# Mutating a minibinder against putative aminotransferase A

The target was putative aminotransferase A from Eubacteriales.

Target sequence: MPYQYAALEALTGPQDFNHYMVEQYCIRRDTLVERINKIPGLSCKAPRGTFYSFVNIKGTHKTSDEFAHDLLDKKQVVVVPGTAFGPGGEGYIRISYATSLEQIQKGMDLIEEYVKEYCK

Starting minibinder: QKELKIRFFRKFLRITRKFRKAKSAEEKRRILLELVREMAEFFRKTGSDFDFDFDFLLREVESSSSTEVVLAALADLFEQYMGFSFIIQ

In silico complex, binder last:
């Protein structure tokens, strides 16, 4: 995967700044995991060293393809069906948390609404 | 720009579904070629500053021993470019 943040590498001077950036990504990761695990039918484990999470959606009784299509159509939220990464990805979606905390919270609100409204 | 992203993602979902239904490696390669061409057009239309060699990707689709690895790599590239988590209204 190519590096897109050459400017970020230039900002890795002082150690305090590096720790701040790491903390900000950890906060985003932990927020995503916490929010997902509170939505009935969804679960995930904290990812290790990546900027995305595989979310188990089997409790919604939707396929990965159905869930991704529905979420786009109903809430205009984009998630990647796990089947894009192999046939064993059925029952999962992948969500990137390489975005702002505000966008993560908004997206989680919309996903929660979708599940409540369409996955009873 | 939001409408272009939604249209492309709908195509991406459709192409992934086609890939999973395909029965042969040859058919899967044709489907991956379609995805690369759609990605190239999408990047061009959105005025991307991210310069990526789509001709190289086309060659990798033709020559790769694993269409599964290629699809996963294309999905990773798309998500990285889009900053995918959410399209927020």
């Amino acid at each position: 995967m190519p590096y897109q943040y050459a400017a970020l590498e230039a900002l890795t001077g002082p150690q305090d700044f590096n720790h701040y950036m790491v903390e900000q990504y950890c906060i985003r990761r932990d927020t995503l995991v916490e929010r997902i695990n509170k939505i009935p039918g969804l679960s995930c484990k904290a990812p290790r060293g990546t900027f995305y999470s595989f979310v188990n959606i089997k409790g919604t009784h939707k396929t990965s393809d159905e869930f991704a299509h529905d979420l786009l159509d109903k809430k205009q939220v984009v998630v990647v069906p796990g089947t894009a990464f192999g046939p064993g990805g059925e029952g999962y979606i992948r969500i990137s948390y390489a975005t702002s905390l505000e966008q993560i919270q908004k997206g989680m609100d919309l996903i929660e609404e979708y599940v409540k409204e369409y996955c009873k | 720009q939001k409408e272009l992203k939604i249209r492309f993602f709908r195509k991406f979902l459709r192409i992934t579904r086609k890939f999973r239904k395909a029965k042969s490696a040859e058919e899967k390669r044709r489907i991956l070629l379609e995805l690369v061409r759609e990605m190239a057009e999408f990047f061009r239309k959105t005025g991307s500053d991210f310069d990526f060699d789509f001709d190289f990707l086309l060659r990798e689709v033709e020559s790769s021993s694993s269409t599964e690895v290629v699809l996963a790599a294309l999905a990773d590239l798309f998500e990285q470019y889009m900053g995918f988590s959410f399209i927020i209204q």

All structures and binding outcomes here came from computational prediction, and none was measured.

## Ser85→Gln and Ile87→Val

With Ser85→Gln and Ile87→Val in the binder's C-terminal loop, the modelled interface improved. Ile87 had only grazed the target's Gln76, whereas Val87 lay against its helical Gln103, Lys106 and Leu110 and made a backbone hydrogen bond to Gln103. Position 85 stayed peripheral. The loop was plausibly better seated, though neither mutation was tested alone. This mutant became the working design.

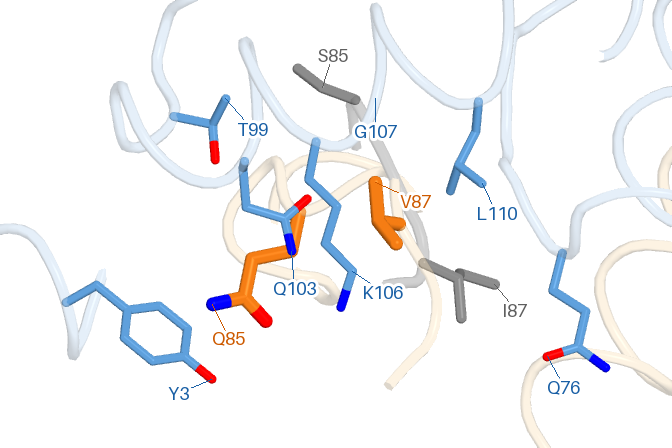
Ile87→Val and Ser85→Gln near the target's Gln103, Lys106 and Leu110, with old side chains gray, new ones orange and target residues blue. The close-ups each come from a single predicted structure, whose polar contacts are dashed; the text goes by what most predictions agree on, which may be fewer bonds.

## Asp76→Leu, Phe86→His and Val87→Glu

Combining Asp76→Leu, Phe86→His and Val87→Glu gave a far poorer predicted binder, with no reliable placement. Leucine could not replace Asp76's salt bridge to the target's Arg94. Histidine brought polarity to a largely hydrophobic pocket including the target's Val77, Ile95 and Met108, and glutamate brought charge beside its Leu110. Any could have been responsible.

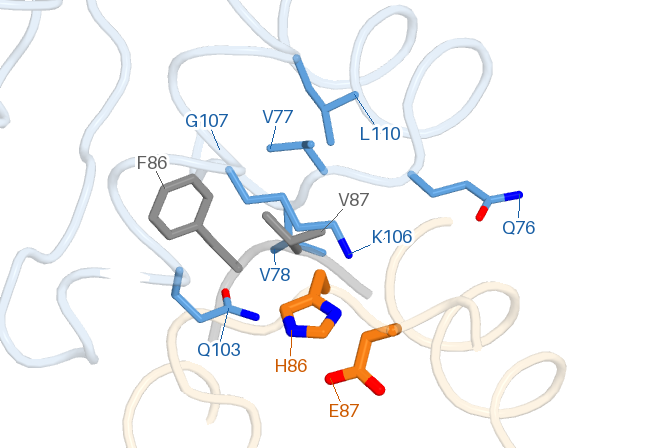
Phe86→His and Val87→Glu laid onto the earlier pose, near the target's Val77, Gln103 and Leu110.

## Leu13→Trp, Glu68→Gln and Phe84→Val

The mutant carrying Leu13→Trp, Glu68→Gln and Phe84→Val ranked far worse and could not be docked with confidence. Leu13, on helix 1, had nestled against the target's Ala68, His69 and Pro81, where tryptophan may have been too bulky. Valine also shortened the loop side chain that had reached the target's Tyr52, Ser96 and Ala98, while Glu68 had been marginal. The effects could not be separated.

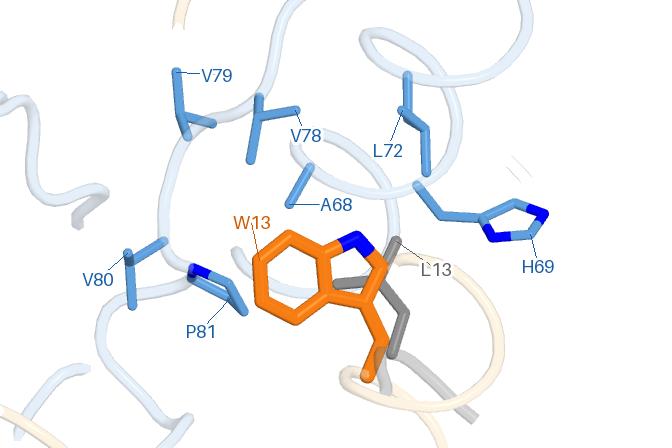
Leu13→Trp beside the target's Ala68, His69 and Pro81.

## Ala72→Trp

The predicted effect of Ala72→Trp was strongly negative, leaving the binding mode uncertain. Ala72, on helix 4, had sat directly against the target's Phe85. A gap filled by a methyl group probably had no room for an indole ring.

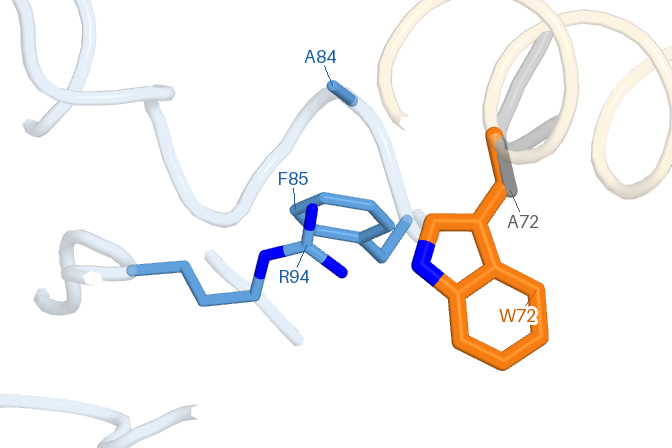
Ala72→Trp laid onto the earlier pose, beside the target's Ala84, Phe85 and Arg94.

## Arg17→Tyr

Arg17→Tyr ranked far worse, and no dependable complex emerged. From helix 1, Arg17 had formed a salt bridge with the target's Asp65 and a hydrogen bond with its His69. Tyrosine removed the charge and introduced a rigid ring, and this mutant alone could not show which mattered.

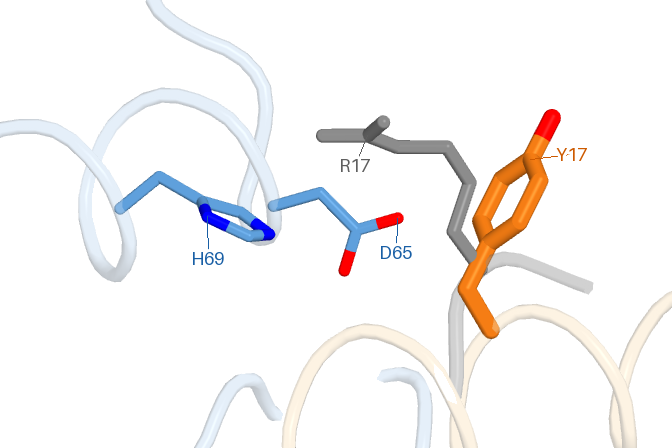
Arg17→Tyr beside the target's Asp65 and His69.

## Arg20→Gln

The modelled interface deteriorated sharply with Arg20→Gln, further along helix 1. Glutamine kept the hydrogen bond to the backbone of the target's Thr83 and added one to its side chain, but no longer reached its Gly86. The binder's Glu79 and Val87 also lost some packing. These modest changes did not readily explain so large a drop.

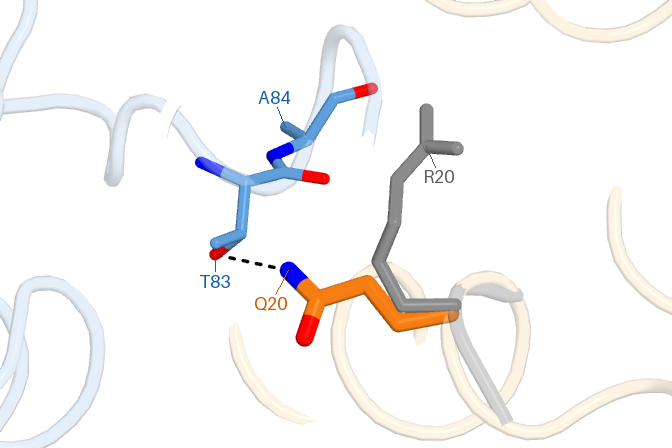
Arg20→Gln near the target's Thr83 and Ala84, with the old binder laid onto the new pose.

## Phe9→Met, Arg17→Tyr and Phe86→Met

Together, Phe9→Met, Arg17→Tyr and Phe86→Met made a much poorer predicted binder. Met9 still touched the target's Leu72 and Val78, and Met86 kept its backbone hydrogen bonds and part of the pocket. Tyr17, however, merely brushed the target's Asp65, without the salt bridge or the His69 bond. Having been damaging alone, it was the likeliest cause.

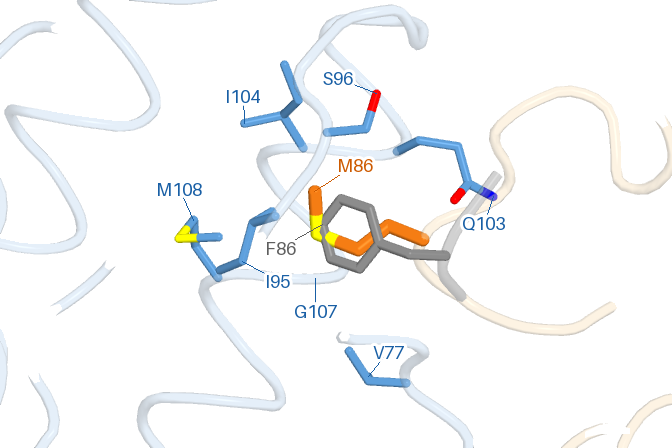
Phe86→Met among the target's Val77, Ile95, Ile104 and Met108.

## Gln89→Val

Gln89→Val, at the binder's C terminus, ranked far worse. Both residues only skimmed the target around its Lys106. The binder's Phe84 lost contact with the target's Ala98, and its Val87 lost packing against Gln103. The branched residue may have unsettled the loop, but its own contacts explained little.

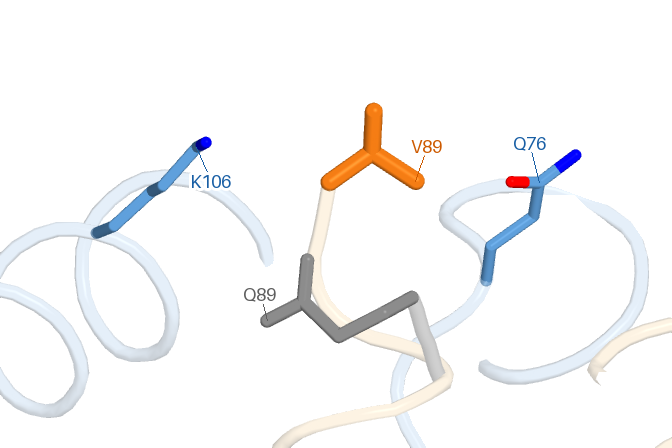
Gln89→Val near the target's Gln76 and Lys106, with the old binder laid onto the new pose.

## Met82→Phe

Met82→Phe had a negative predicted effect. Neither side chain at this helix 4 position made lasting contact with the target, although the binder's distant Arg20 lost touch with the target's Gly86. The cause was presumably indirect, perhaps altered packing within the binder.

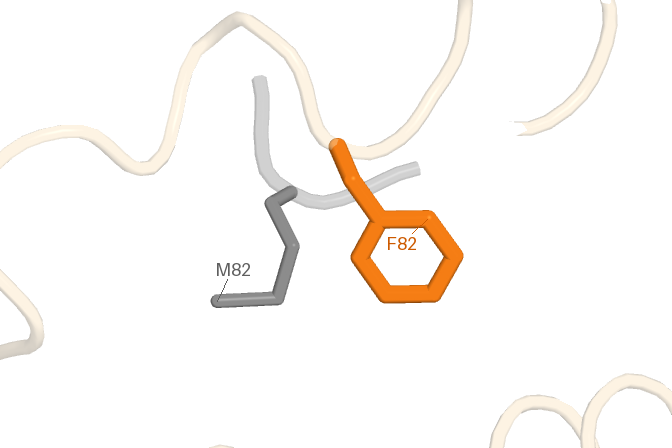
Met82→Phe, with no target residue close enough to be drawn.

## Arg20→Ala and Phe84→Arg

Pairing Arg20→Ala with Phe84→Arg left the ranking about level, although the pose shifted. Ala20 still touched the target's Thr83, without the hydrogen bond. Arg84 gave up the target's Tyr52 and Ser96 but bonded to the backbone of its Ala98. Arginine at 20 was thus dispensable here, possibly through compensation at 84. Neither mutation was kept.

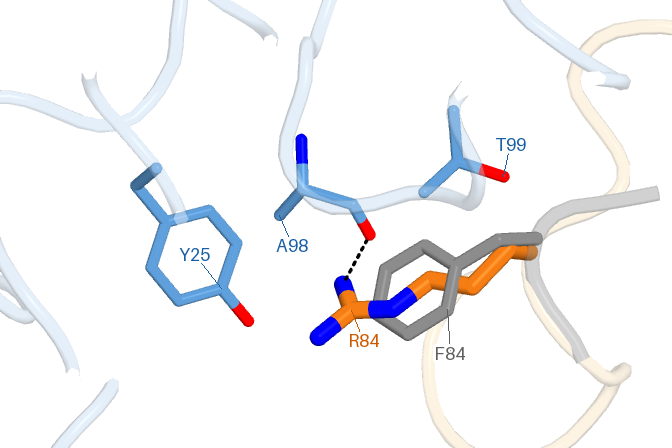
Phe84→Arg near the target's Tyr25, Ala98 and Thr99, with the old binder laid onto the new pose.

## Leu13→Lys

With Leu13→Lys, the mutant ranked far worse and found no convincing position on the target. Lysine would have carried a charge into the snug patch formed by the target's Ala68, His69 and Pro81. The site seemed to need a nonpolar side chain of moderate size, consistent with the earlier tryptophan mutant.

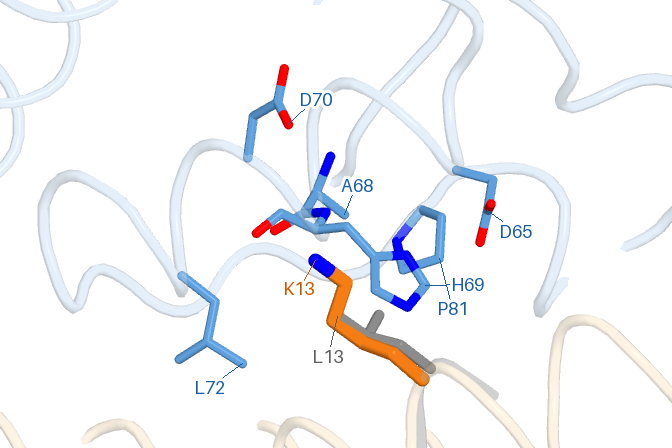
Leu13→Lys laid onto the earlier pose, near the target's Ala68, His69 and Pro81.

## Phe12→Val

Phe12→Val made the modelled interface deteriorate badly. The phenyl ring had reached from helix 1 to the target's Val80, and valine fell short. The pose shifted, separating the binder's Arg17 from the target's His69 and the binder's Leu71 from the target's Ala84. New contacts elsewhere did not compensate, suggesting that the ring helped position the helices.

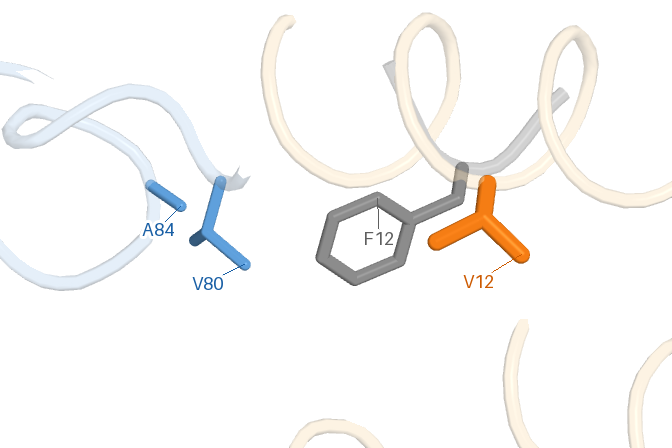
Phe12→Val near the target's Val80 and Ala84.

## Phe86→Leu

Phe86→Leu produced a better predicted binder and was carried forward. Leucine stayed against the target's Val77, Ile95 and Gly107 and preserved the backbone hydrogen bonds to its Val78 and Gln103. It no longer reached the target's Ile104, Met108 or Ile111, and the binder's Phe12 lost contact with the target's Val80. The contacts did not explain the gain, though a smaller hydrophobe may have fitted with less strain.

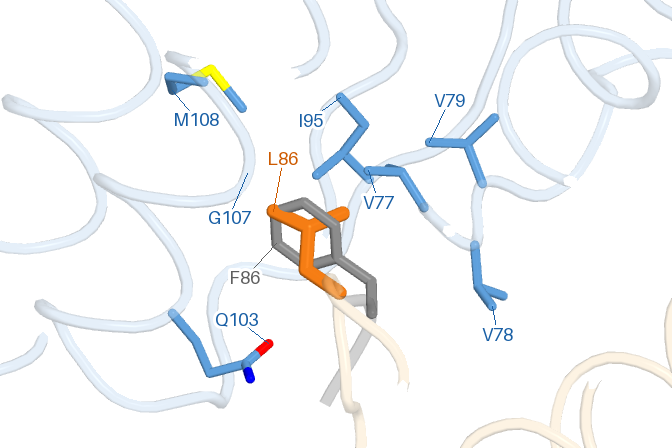
Phe86→Leu among the target's Val77, Val78, Ile95 and Gly107.

## Tyr81→Met

The predicted effect of Tyr81→Met, on helix 4, was positive. Neither residue engaged the target consistently, but the binder's Phe12 regained the target's Val80, its Arg10 reached Leu72, and its Phe78 met the target's Val78. The flexible methionine perhaps let the helices settle closer. It joined the working design.

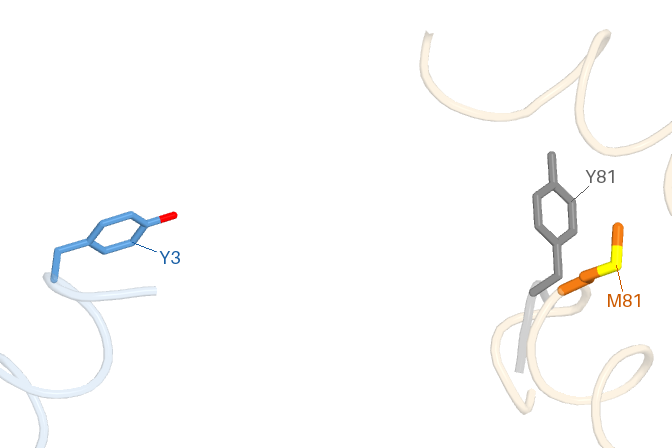
Tyr81→Met near the target's Tyr3.

## Arg17→Ala

Arg17→Ala ranked about the same and was not retained. Alanine gave up both the salt bridge to the target's Asp65 and the hydrogen bond to its His69, so neither was essential in this design. The earlier trouble with tyrosine probably came from its ring, although the background had since changed.

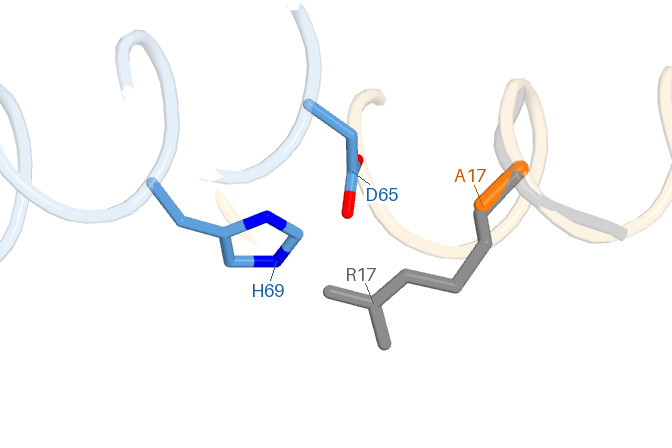
Arg17→Ala beside the target's Asp65 and His69.

## Ser63→Ala, Glu68→Asp and Leu71→Met

The modelled interface held steady with Ser63→Ala, Glu68→Asp and Leu71→Met. Position 63, on helix 3, lay away from the target. On helix 4, Asp68 lost only a glancing contact with the target's Gly86 and Pro87, and Met71 covered its Ala84 as leucine had. The working design stayed unchanged.

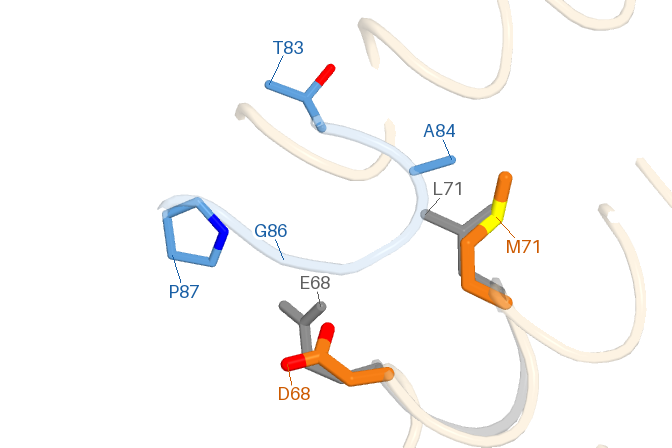
Leu71→Met and Glu68→Asp near the target's Ala84, Gly86 and Pro87.

## Thr16→Val, Leu71→Met and Phe78→Val

The combination of Thr16→Val, Leu71→Met and Phe78→Val ranked better, and all were kept. On helix 1, Val16 retained threonine's contact with the target's Ala84 and added its Pro81. Met71 again met Ala84, while the shortened helix 4 residue at 78 withdrew from the target. Exchanging a hydroxyl for a methyl on a nonpolar patch plausibly helped, but Thr16→Val was never isolated.

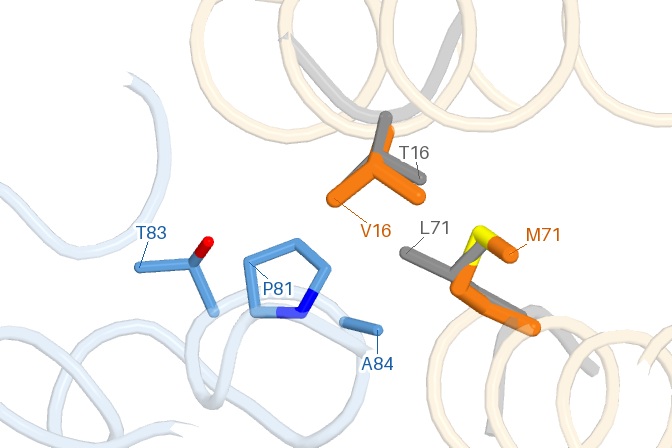
Thr16→Val and Leu71→Met beside the target's Pro81, Thr83 and Ala84.

## Arg10→Tyr and Val87→Met

Arg10→Tyr with Val87→Met yielded a far poorer predicted binder. On helix 1, Tyr10 lay against the target's His69 and Leu72 but reduced the Asp73 salt bridge to a hydrogen bond. Met87 left the target's Lys106 and Leu110, and the loop's backbone bonds to the target's Thr99 and Gln103 disappeared. Either the lost charge or the loosened loop could have been responsible.

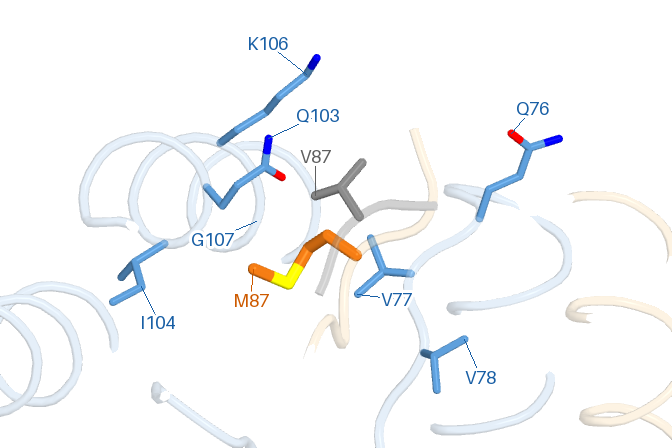
Val87→Met near the target's Gln103, Lys106 and Gly107.

## Ile88→Val

The predicted effect of Ile88→Val was neutral, and it was not adopted. Valine lost contact with the target's Val78 but kept the backbone pairing with its Gln76, which perhaps mattered more at this loop position. The binder's Phe84 also lost its bond to the target's Thr99, at no evident cost.

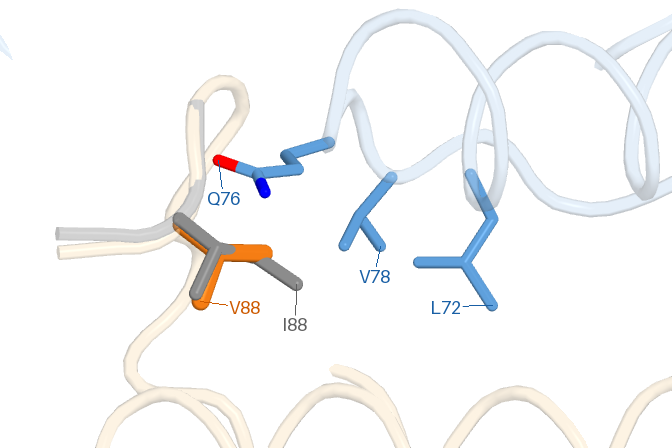
Ile88→Val near the target's Leu72, Gln76 and Val78.

## The final design

The best design carried Thr16→Val, Leu71→Met, Phe78→Val, Tyr81→Met, Ser85→Gln, Phe86→Leu and Ile87→Val. It ranked far better than the start, with a confidently predicted interface.

Final sequence: QKELKIRFFRKFLRIVRKFRKAKSAEEKRRILLELVREMAEFFRKTGSDFDFDFDFLLREVESSSSTEVVMAALADLVEQMMGFQLVIQ

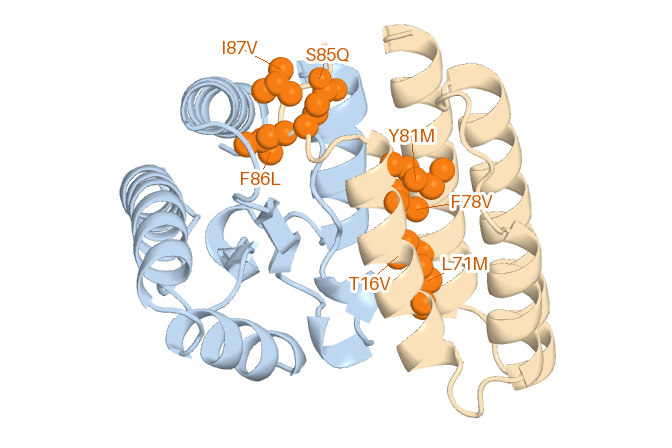
The final complex, with the target pale blue, the binder pale orange and side chains that differ from the start as orange spheres.

## What the target wants from a binder

The predictions favored hydrophobic side chains of well-matched size. On helix 1, these were Phe9 against the target's Leu72 and Val78, Phe12 over its Val80, Leu13 by its Ala68 and His69, and probably Val16 on its Pro81 and Ala84. On helix 4, the target's Ala84 accepted leucine or methionine at 71, while its Phe85 lay against the small Ala72 and Ala75.

In the loop, the models preferred Leu86 in the pocket between the target's Val77, Ile95 and Gly107, and apparently a compact Val87 by its Leu110. Backbone hydrogen bonds to the target's Gln76, Val78 and Gln103 held this segment in place.

The best design also kept salt bridges from Arg10 to the target's Asp73, and from Asp76 and Glu79 to its Arg94, though none was tested alone. The one from Arg17 appeared optional.

The predictions argued against charge at binder position 13, bulk at 72, a short side chain at 12, tyrosine at 17, glutamine at 20, phenylalanine at 82 and valine at 89. They favored methionine over tyrosine at 81, so even residues with little target contact shaped the modelled fit.